Student: Which surface of bacterial thioredoxin does this minibinder cover?

The target sequence is: MADNSATVTVTDDSFSDDVLTSSTPVLVDFWATWCGPCKMVAPVLEEIASEKAGALTVAKLDVDANPTTARDFQVVSIPTMILFKDGEPVKRIVGAKGKAALLREIGDLL

The starting binder is: DDGDEFAFRLLNRRGDRHAYFVVVIADGRVTVTADRDDGRVRRLDVPLDPDAAAEAERFIASVLDELN

Computed backbone of the complex, before any changes:
């Protein structure tokens, strides 16, 4: 993960504070190091995070290091992105998607 | 390509072996690549038709059975 990344890392321990109680919508990317498709979506998420700063937080959670949250939200395949708004999961996006497709899925929820 | 690639990890029946699966749905085909924990690679490549999901499920099950 690059030090100048626009995305934020969340963990099982930080999830409530960083995602559930956030005052902005949070798009959480569930990923793992062995997941080729996850690596394809990562630069797209960096672009969205940079462009939507202040209106959207883009967070990344490694499912191998953080199995509790992945289990709690029933993430069984990756990448899976879940948009949280006001502490509630409001959109679930499964599989690698391009930037235009991701923005279409979430745009009316921001 | 929108949402046509995803991956998951499954365990064998005993829970002591695993495989990673990558599914690609493109160009009218379904491809499932299985990377077993012993380094062997298995692959399914079938047409995207009404039977494709069942064929993929059978393939995944067969890979896990090989690990028993």

Tutor: It covers a surface made mostly of loops, around the target's Trp34 to Pro37, Val76 to Pro79 and Val94 to Gly98. The binder's first strand lies across it, forming backbone hydrogen bonds with target Ile78 and Ala96, while its second strand reaches target Trp34 and Pro37. All the structures and binding changes here come from computer predictions, not laboratory measurements.

Student: Each round alters the best design so far, beginning with A7Q. Binder Ala7, in the first strand, makes the backbone bond to target Ile78. What does glutamine do?

Tutor: It brings a large predicted loss. The variant has no reliable pose, so its contacts can't be read, but the longer side chain may not fit where the backbones meet.

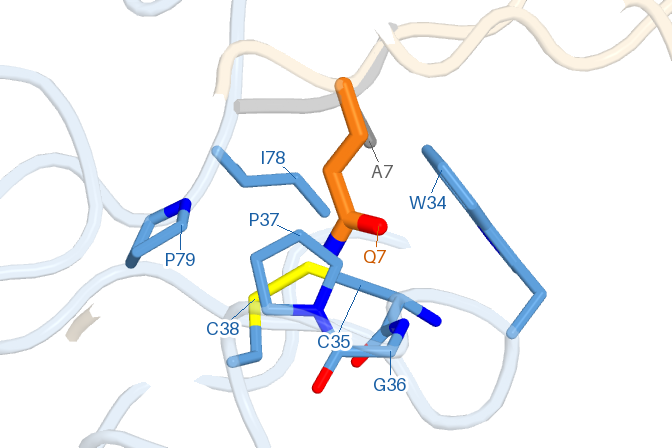
A7Q laid onto the earlier pose, with the old side chain gray, the new one orange, and target residues including Trp34, Cys35 and Ile78 blue. Throughout, dashed lines are the polar contacts of just the one model drawn; the text counts only contacts that most of the models share.

Student: On the same strand, binder Glu5 lies against target Pro37 and Met40 and bonds to the backbone of Ala96. How does E5A fare?

Tutor: It ranks better and is carried forward. Alanine gives up target Met40 but keeps the Pro37 contact and the backbone bond. A small nonpolar group probably suits this hydrophobic spot better than a long, charged one.

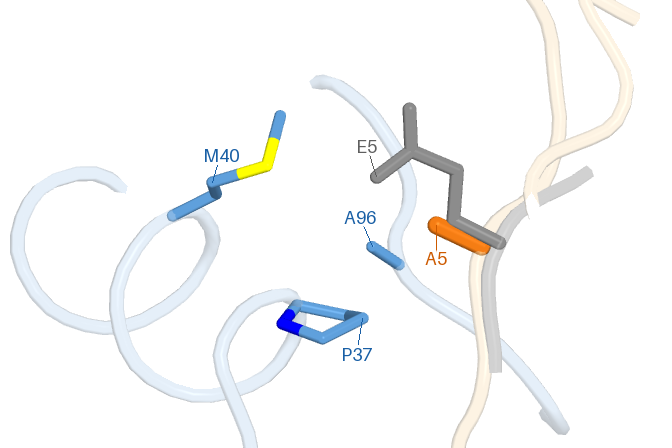
E5A beside target Pro37, Met40 and Ala96.

Student: With Ala5 in place, binder Ala7 touches target Trp34 and Cys35 as well as bonding to Ile78. What does A7Q do now?

Tutor: Again it ranks far worse. Glutamine keeps those contacts, reaches target Pro37 and hydrogen-bonds to the backbone of Gly36. The added contacts don't explain the loss, though fitting glutamine in may strain the interface.

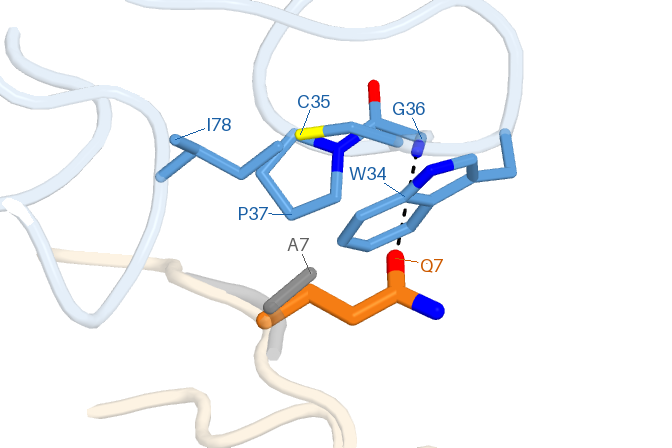
A7Q among target Trp34, Cys35, Gly36, Pro37 and Ile78.

Student: Its neighbour, binder Phe8, rests on target Ser77. What about F8L?

Tutor: Predicted binding is essentially unchanged, and Phe8 stays. Leucine also rests on target Ser77, which suggests that this contact doesn't need an aromatic ring.

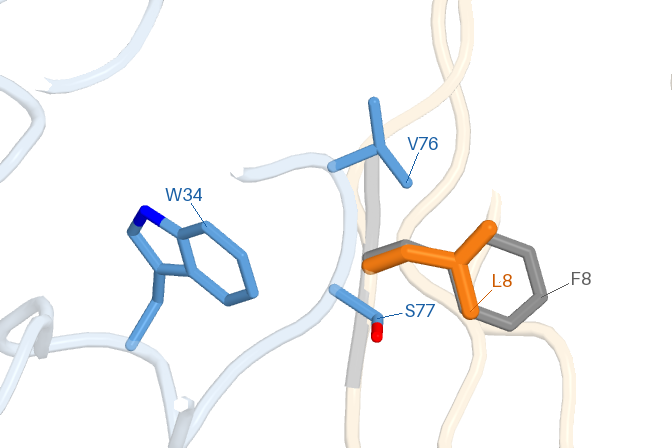
F8L near target Trp34, Val76 and Ser77.

Student: Binder Phe6 only grazes target Pro37, Ser77, Ile78, Pro79 and Gly95. Does F6Y matter?

Tutor: It ranks about the same and isn't adopted. Tyrosine skims the same residues, and its added hydroxyl apparently finds nothing useful to do.

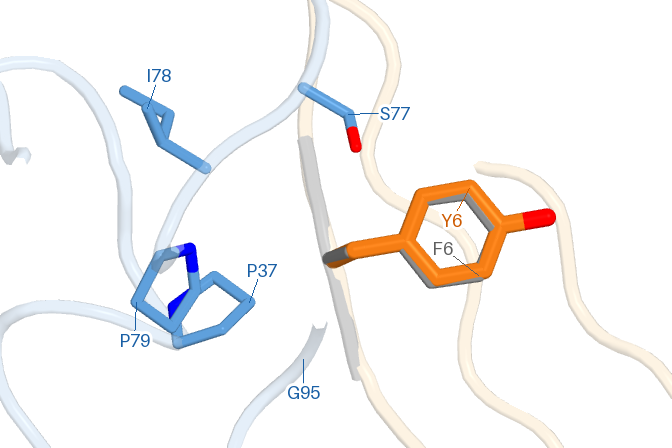
F6Y with target Pro37, Ser77, Ile78, Pro79 and Gly95.

Student: A7L puts a larger hydrophobic side chain where binder Ala7 meets target Trp34, Cys35 and Ile78. What happens?

Tutor: Predicted binding is sharply reduced, and no dependable pose emerges. Since nonpolar leucine fares as poorly as polar glutamine, size looks a likelier problem than polarity.

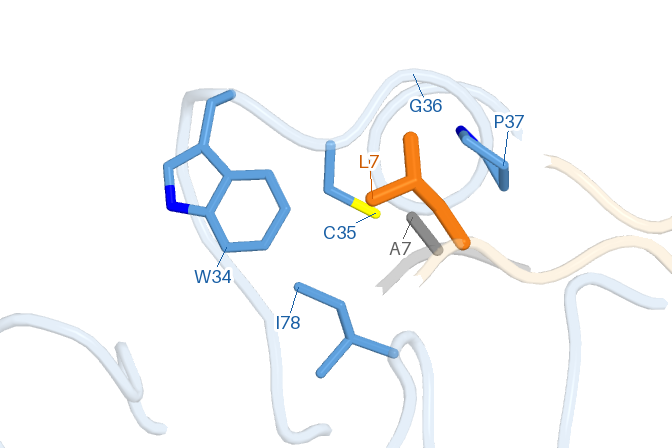
A7L beside target Trp34, Cys35, Gly36, Pro37 and Ile78.

Student: And A7W, which replaces that alanine with an aromatic side chain next to target Trp34 and Cys35?

Tutor: It is predicted to be severely damaging, and the binder can't be placed with confidence. A backbone hydrogen bond requires close approach, which probably leaves no room here for an indole ring. Ala7 remains.

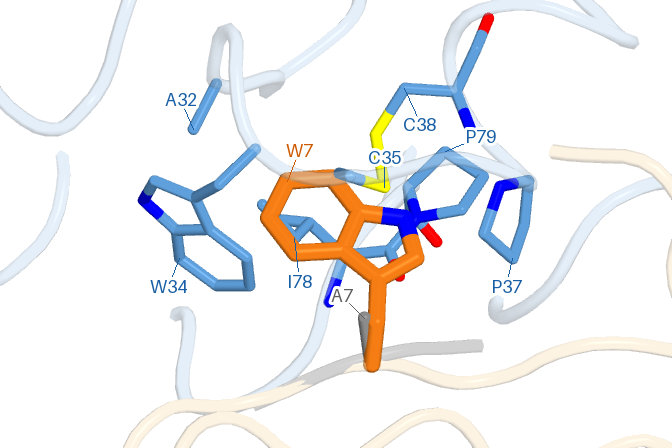
A7W laid onto the earlier pose, with target residues including Trp34, Cys35, Pro37 and Ile78.

Student: Binder Ala5 touches target Pro37 and bonds to the backbone of Ala96. How does A5N compare?

Tutor: It ranks worse, so alanine stays. Asparagine keeps both interactions, so the contacts offer no explanation. Its amide may lose favourable interactions with water beside the nonpolar proline ring.

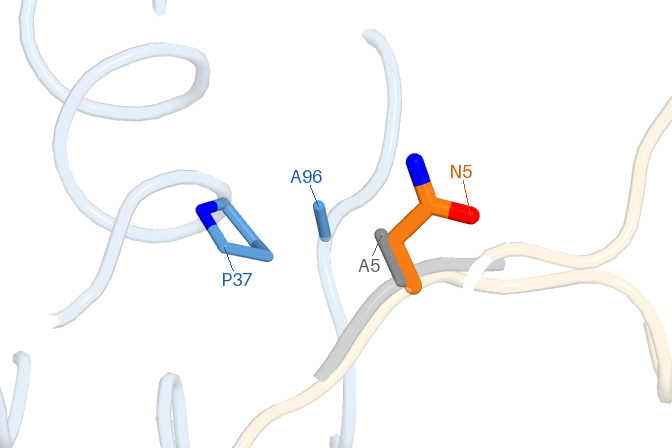
A5N next to target Pro37 and Ala96.

Student: F8G removes the binder side chain that rests on target Ser77. What follows?

Tutor: A predicted loss. Glycine loses that contact and only brushes target Trp34 and Val76. As leucine is tolerated, the position seems to need some bulk, and glycine's flexibility may also loosen the strand.

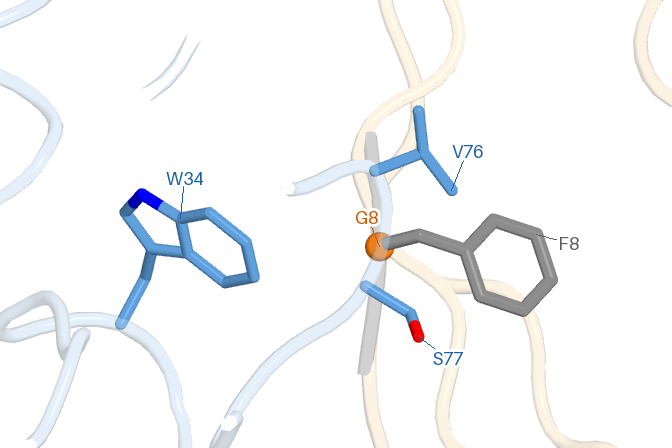
F8G near target Trp34, Val76 and Ser77.

Student: Binder Asp4, early in the first strand, forms a salt bridge with target Lys97. What does D4V do?

Tutor: Predicted binding is improved, and Val4 joins Ala5 in the best design so far. The salt bridge goes, as does binder Ala7's contact with target Trp34, but valine sits against target Gly95 and Lys97. Lysine's long hydrocarbon stem can serve as a nonpolar surface, and valine favours strands, so either effect might outweigh the charge pair.

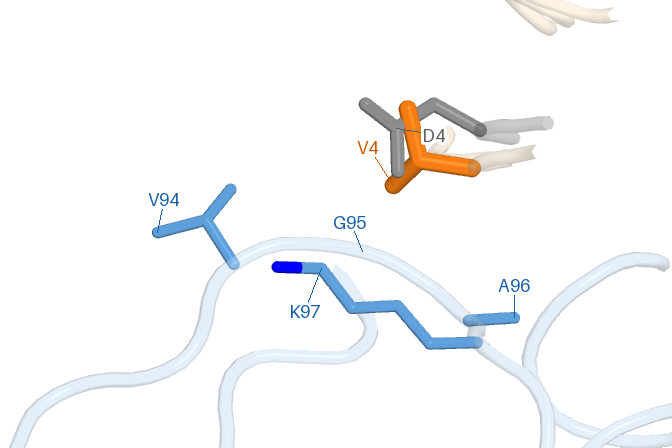
D4V alongside target Val94, Gly95, Ala96 and Lys97.

Student: In the second strand, binder Val22 leans on target Pro37. How about V22T?

Tutor: That is a predicted gain, and Thr22 is kept. Threonine leans on the same proline, so the contacts don't reveal why. It has much the same branched shape, with a hydroxyl replacing a methyl, which might suit a partly exposed position.

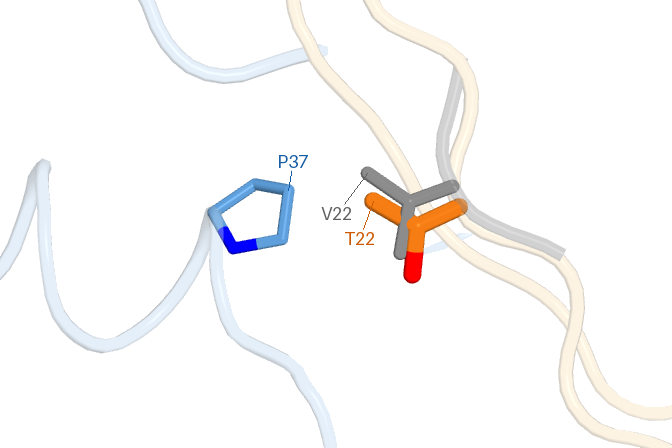
V22T against target Pro37.

Student: A5Y puts a ring where binder Ala5 meets target Pro37 and Ala96. How does that round go?

Tutor: Predicted binding is reduced. Tyrosine keeps alanine's interactions and reaches target Met40, but binder Val4 loses contact with target Gly95 and Lys97. The ring seems to be accommodated at its neighbour's expense.

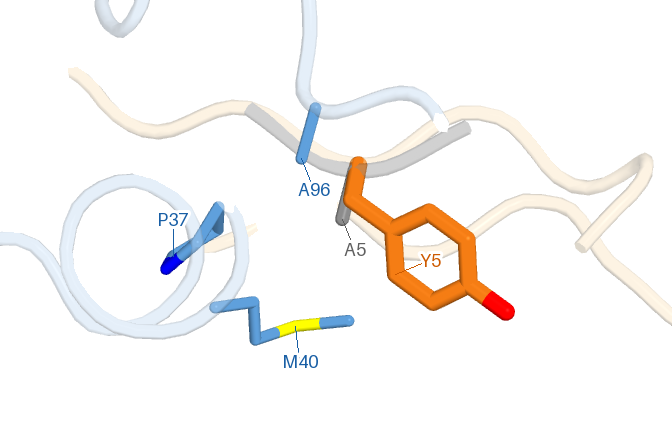
A5Y with target Pro37, Met40 and Ala96.

Student: Binder Tyr20, in the second strand, lies against target Trp34. What comes of Y20I?

Tutor: It is predicted to be advantageous, and Ile20 is carried forward. Isoleucine still touches target Trp34. Elsewhere, binder Arg9 gains a salt bridge with target Asp64, while binder Ala7 loses contact with target Cys35. The smaller side chain may leave arginine room to reach the aspartate, so the benefit could be partly indirect.

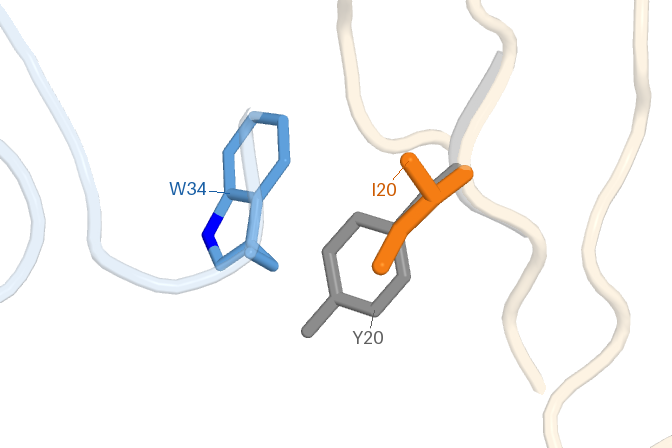
Y20I against target Trp34.

Student: What about A5W, again replacing the binder alanine that touches target Pro37 and bonds to Ala96?

Tutor: The predicted loss is large. Tryptophan retains the backbone bond and contacts target Pro37, Met40 and Ala96, yet its bulk probably keeps the strand from settling well. Glutamate, asparagine, tyrosine and tryptophan all rank below alanine here, which points to a preference for a small residue.

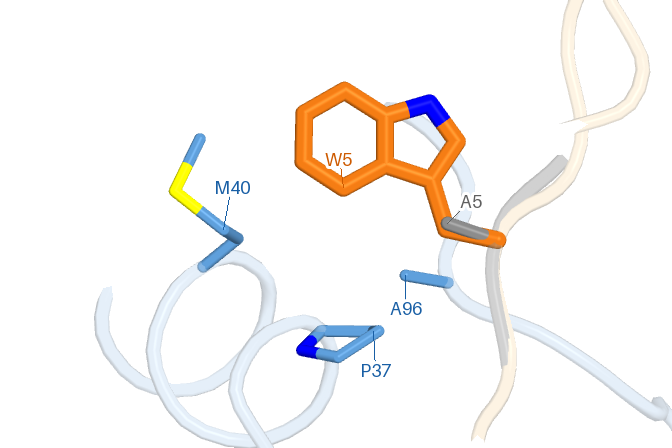
A5W beside target Pro37, Met40 and Ala96.

Student: Binder Gly3, in the loop before the first strand, now makes only glancing contact with target Ala96 and Lys97. What does G3P change?

Tutor: The ranking hardly moves, and Gly3 stays. Proline's contact is just as faint. Binder Asp2 gains a salt bridge with target Arg104, with no evident benefit, perhaps because a charge pair near a mobile chain end contributes little.

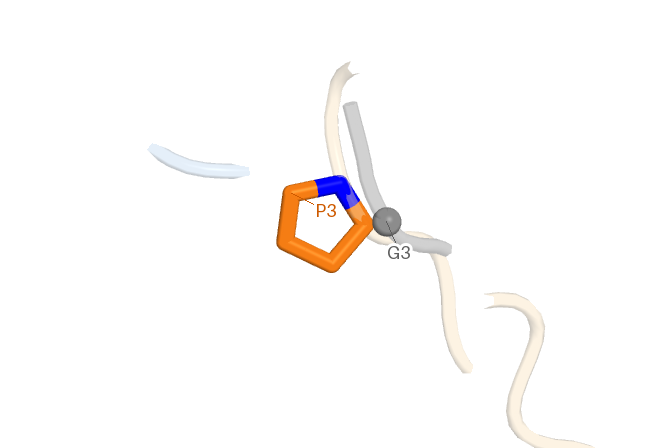
G3P, with no target residue close enough to be drawn.

Student: Binder Leu11, farther along the first strand, has no consistent contact with the target. How does L11P fare?

Tutor: It is predicted to be tolerated, with no gain, so Leu11 is retained. Proline makes no lasting contact either. It often disrupts strands, but this position probably lies too far outside the interface to affect the ranking.

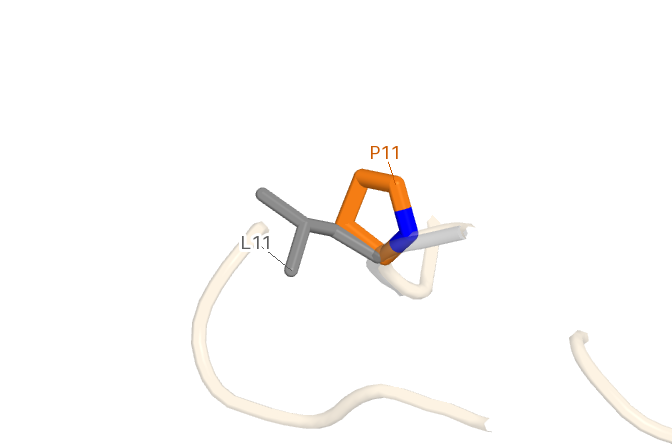
L11P, with no target residue near enough to appear.

Student: Binder Arg9 lies against target Trp34 and pairs with Asp64. What is the result of R9V?

Tutor: It ranks far worse, and the modelled pose is unreliable. Valine is short and uncharged, so it cannot form the salt bridge and would presumably cover less of the tryptophan.

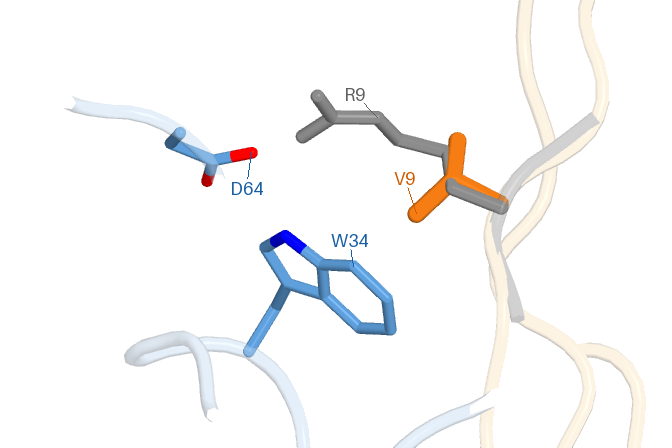
R9V laid onto the earlier pose, with target Trp34 and Asp64.

Student: R9D reverses the charge of that binder arginine beside target Trp34 and Asp64. What happens?

Tutor: Predicted binding is greatly reduced. The binder shifts position, and aspartate scarcely reaches target Trp34. The salt bridge is gone, and repulsion from target Asp64 may contribute to the movement.

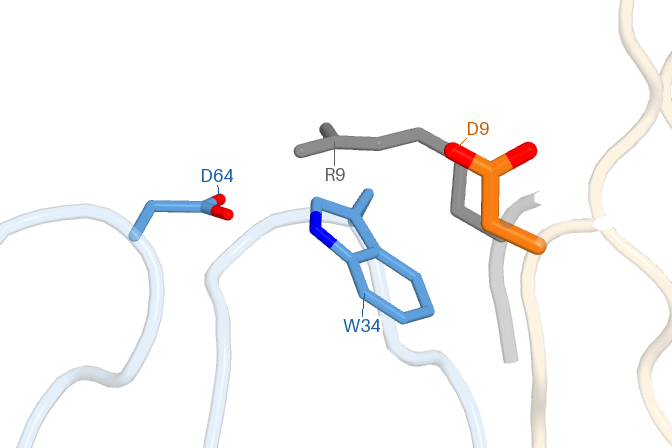
R9D near target Trp34 and Asp64.

Student: And R9E, with a longer acidic side chain where the arginine meets target Trp34 and Asp64?

Tutor: This too is a large predicted loss, so Arg9 stays. Glutamate does lie against target Trp34, but in an altered pose without the salt bridge. Touching the tryptophan seems insufficient, and the substitutions here together suggest that arginine's positive charge and reach matter.

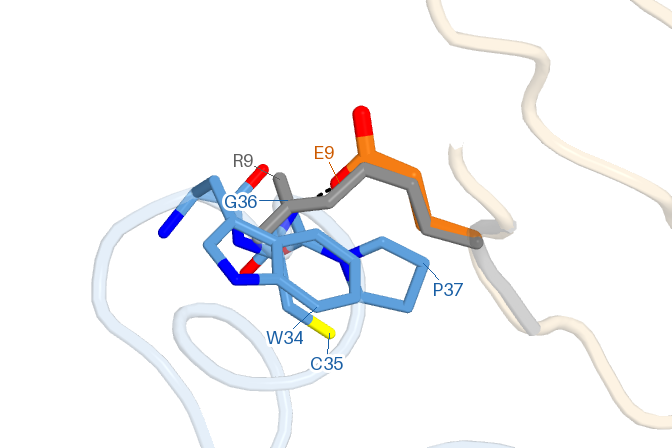
R9E with the old binder laid onto the new pose, near target Trp34, Cys35, Gly36 and Pro37.

Student: Which design ranks best overall?

Tutor: The one combining D4V/E5A/Y20I/V22T. It ranks far better than the start, and its interface is predicted with confidence.

Its sequence is: DDGVAFAFRLLNRRGDRHAIFTVVIADGRVTVTADRDDGRVRRLDVPLDPDAAAEAERFIASVLDELN

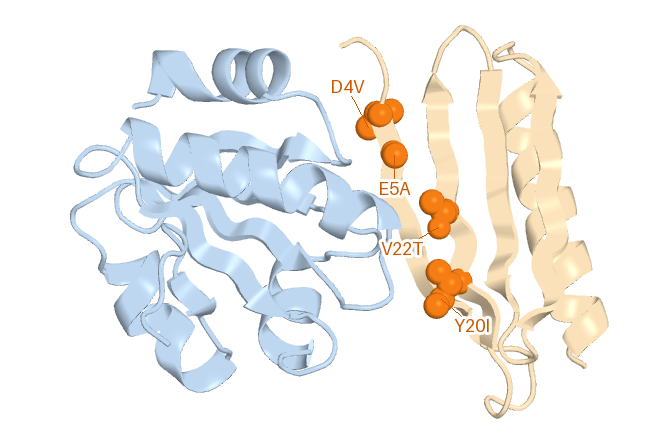
The whole final complex, with the target pale blue, the binder pale orange and the side chains of D4V/E5A/Y20I/V22T as orange spheres.

Student: So what does this target want from a binder?

Tutor: The predictions favour a strand lying close enough for binder positions 5 and 7 to form backbone hydrogen bonds with target Ala96 and Ile78, with alanine at both. They also favour a long, positive side chain at position 9, where arginine lies against target Trp34 and pairs with Asp64.

Around these, they prefer compact, branched residues: binder Val4 against target Gly95 and Lys97, binder Ile20 on target Trp34, and binder Thr22 on target Pro37. Binder position 8 needs enough side chain to reach target Ser77, and phenylalanine or leucine serves. Positions 3, 6 and 11 seem more permissive, though each is judged on a single substitution.

The predictions argue against larger side chains at binder positions 5 and 7, even when they add contacts, against glycine at 8, and against a short nonpolar or an acidic residue at 9.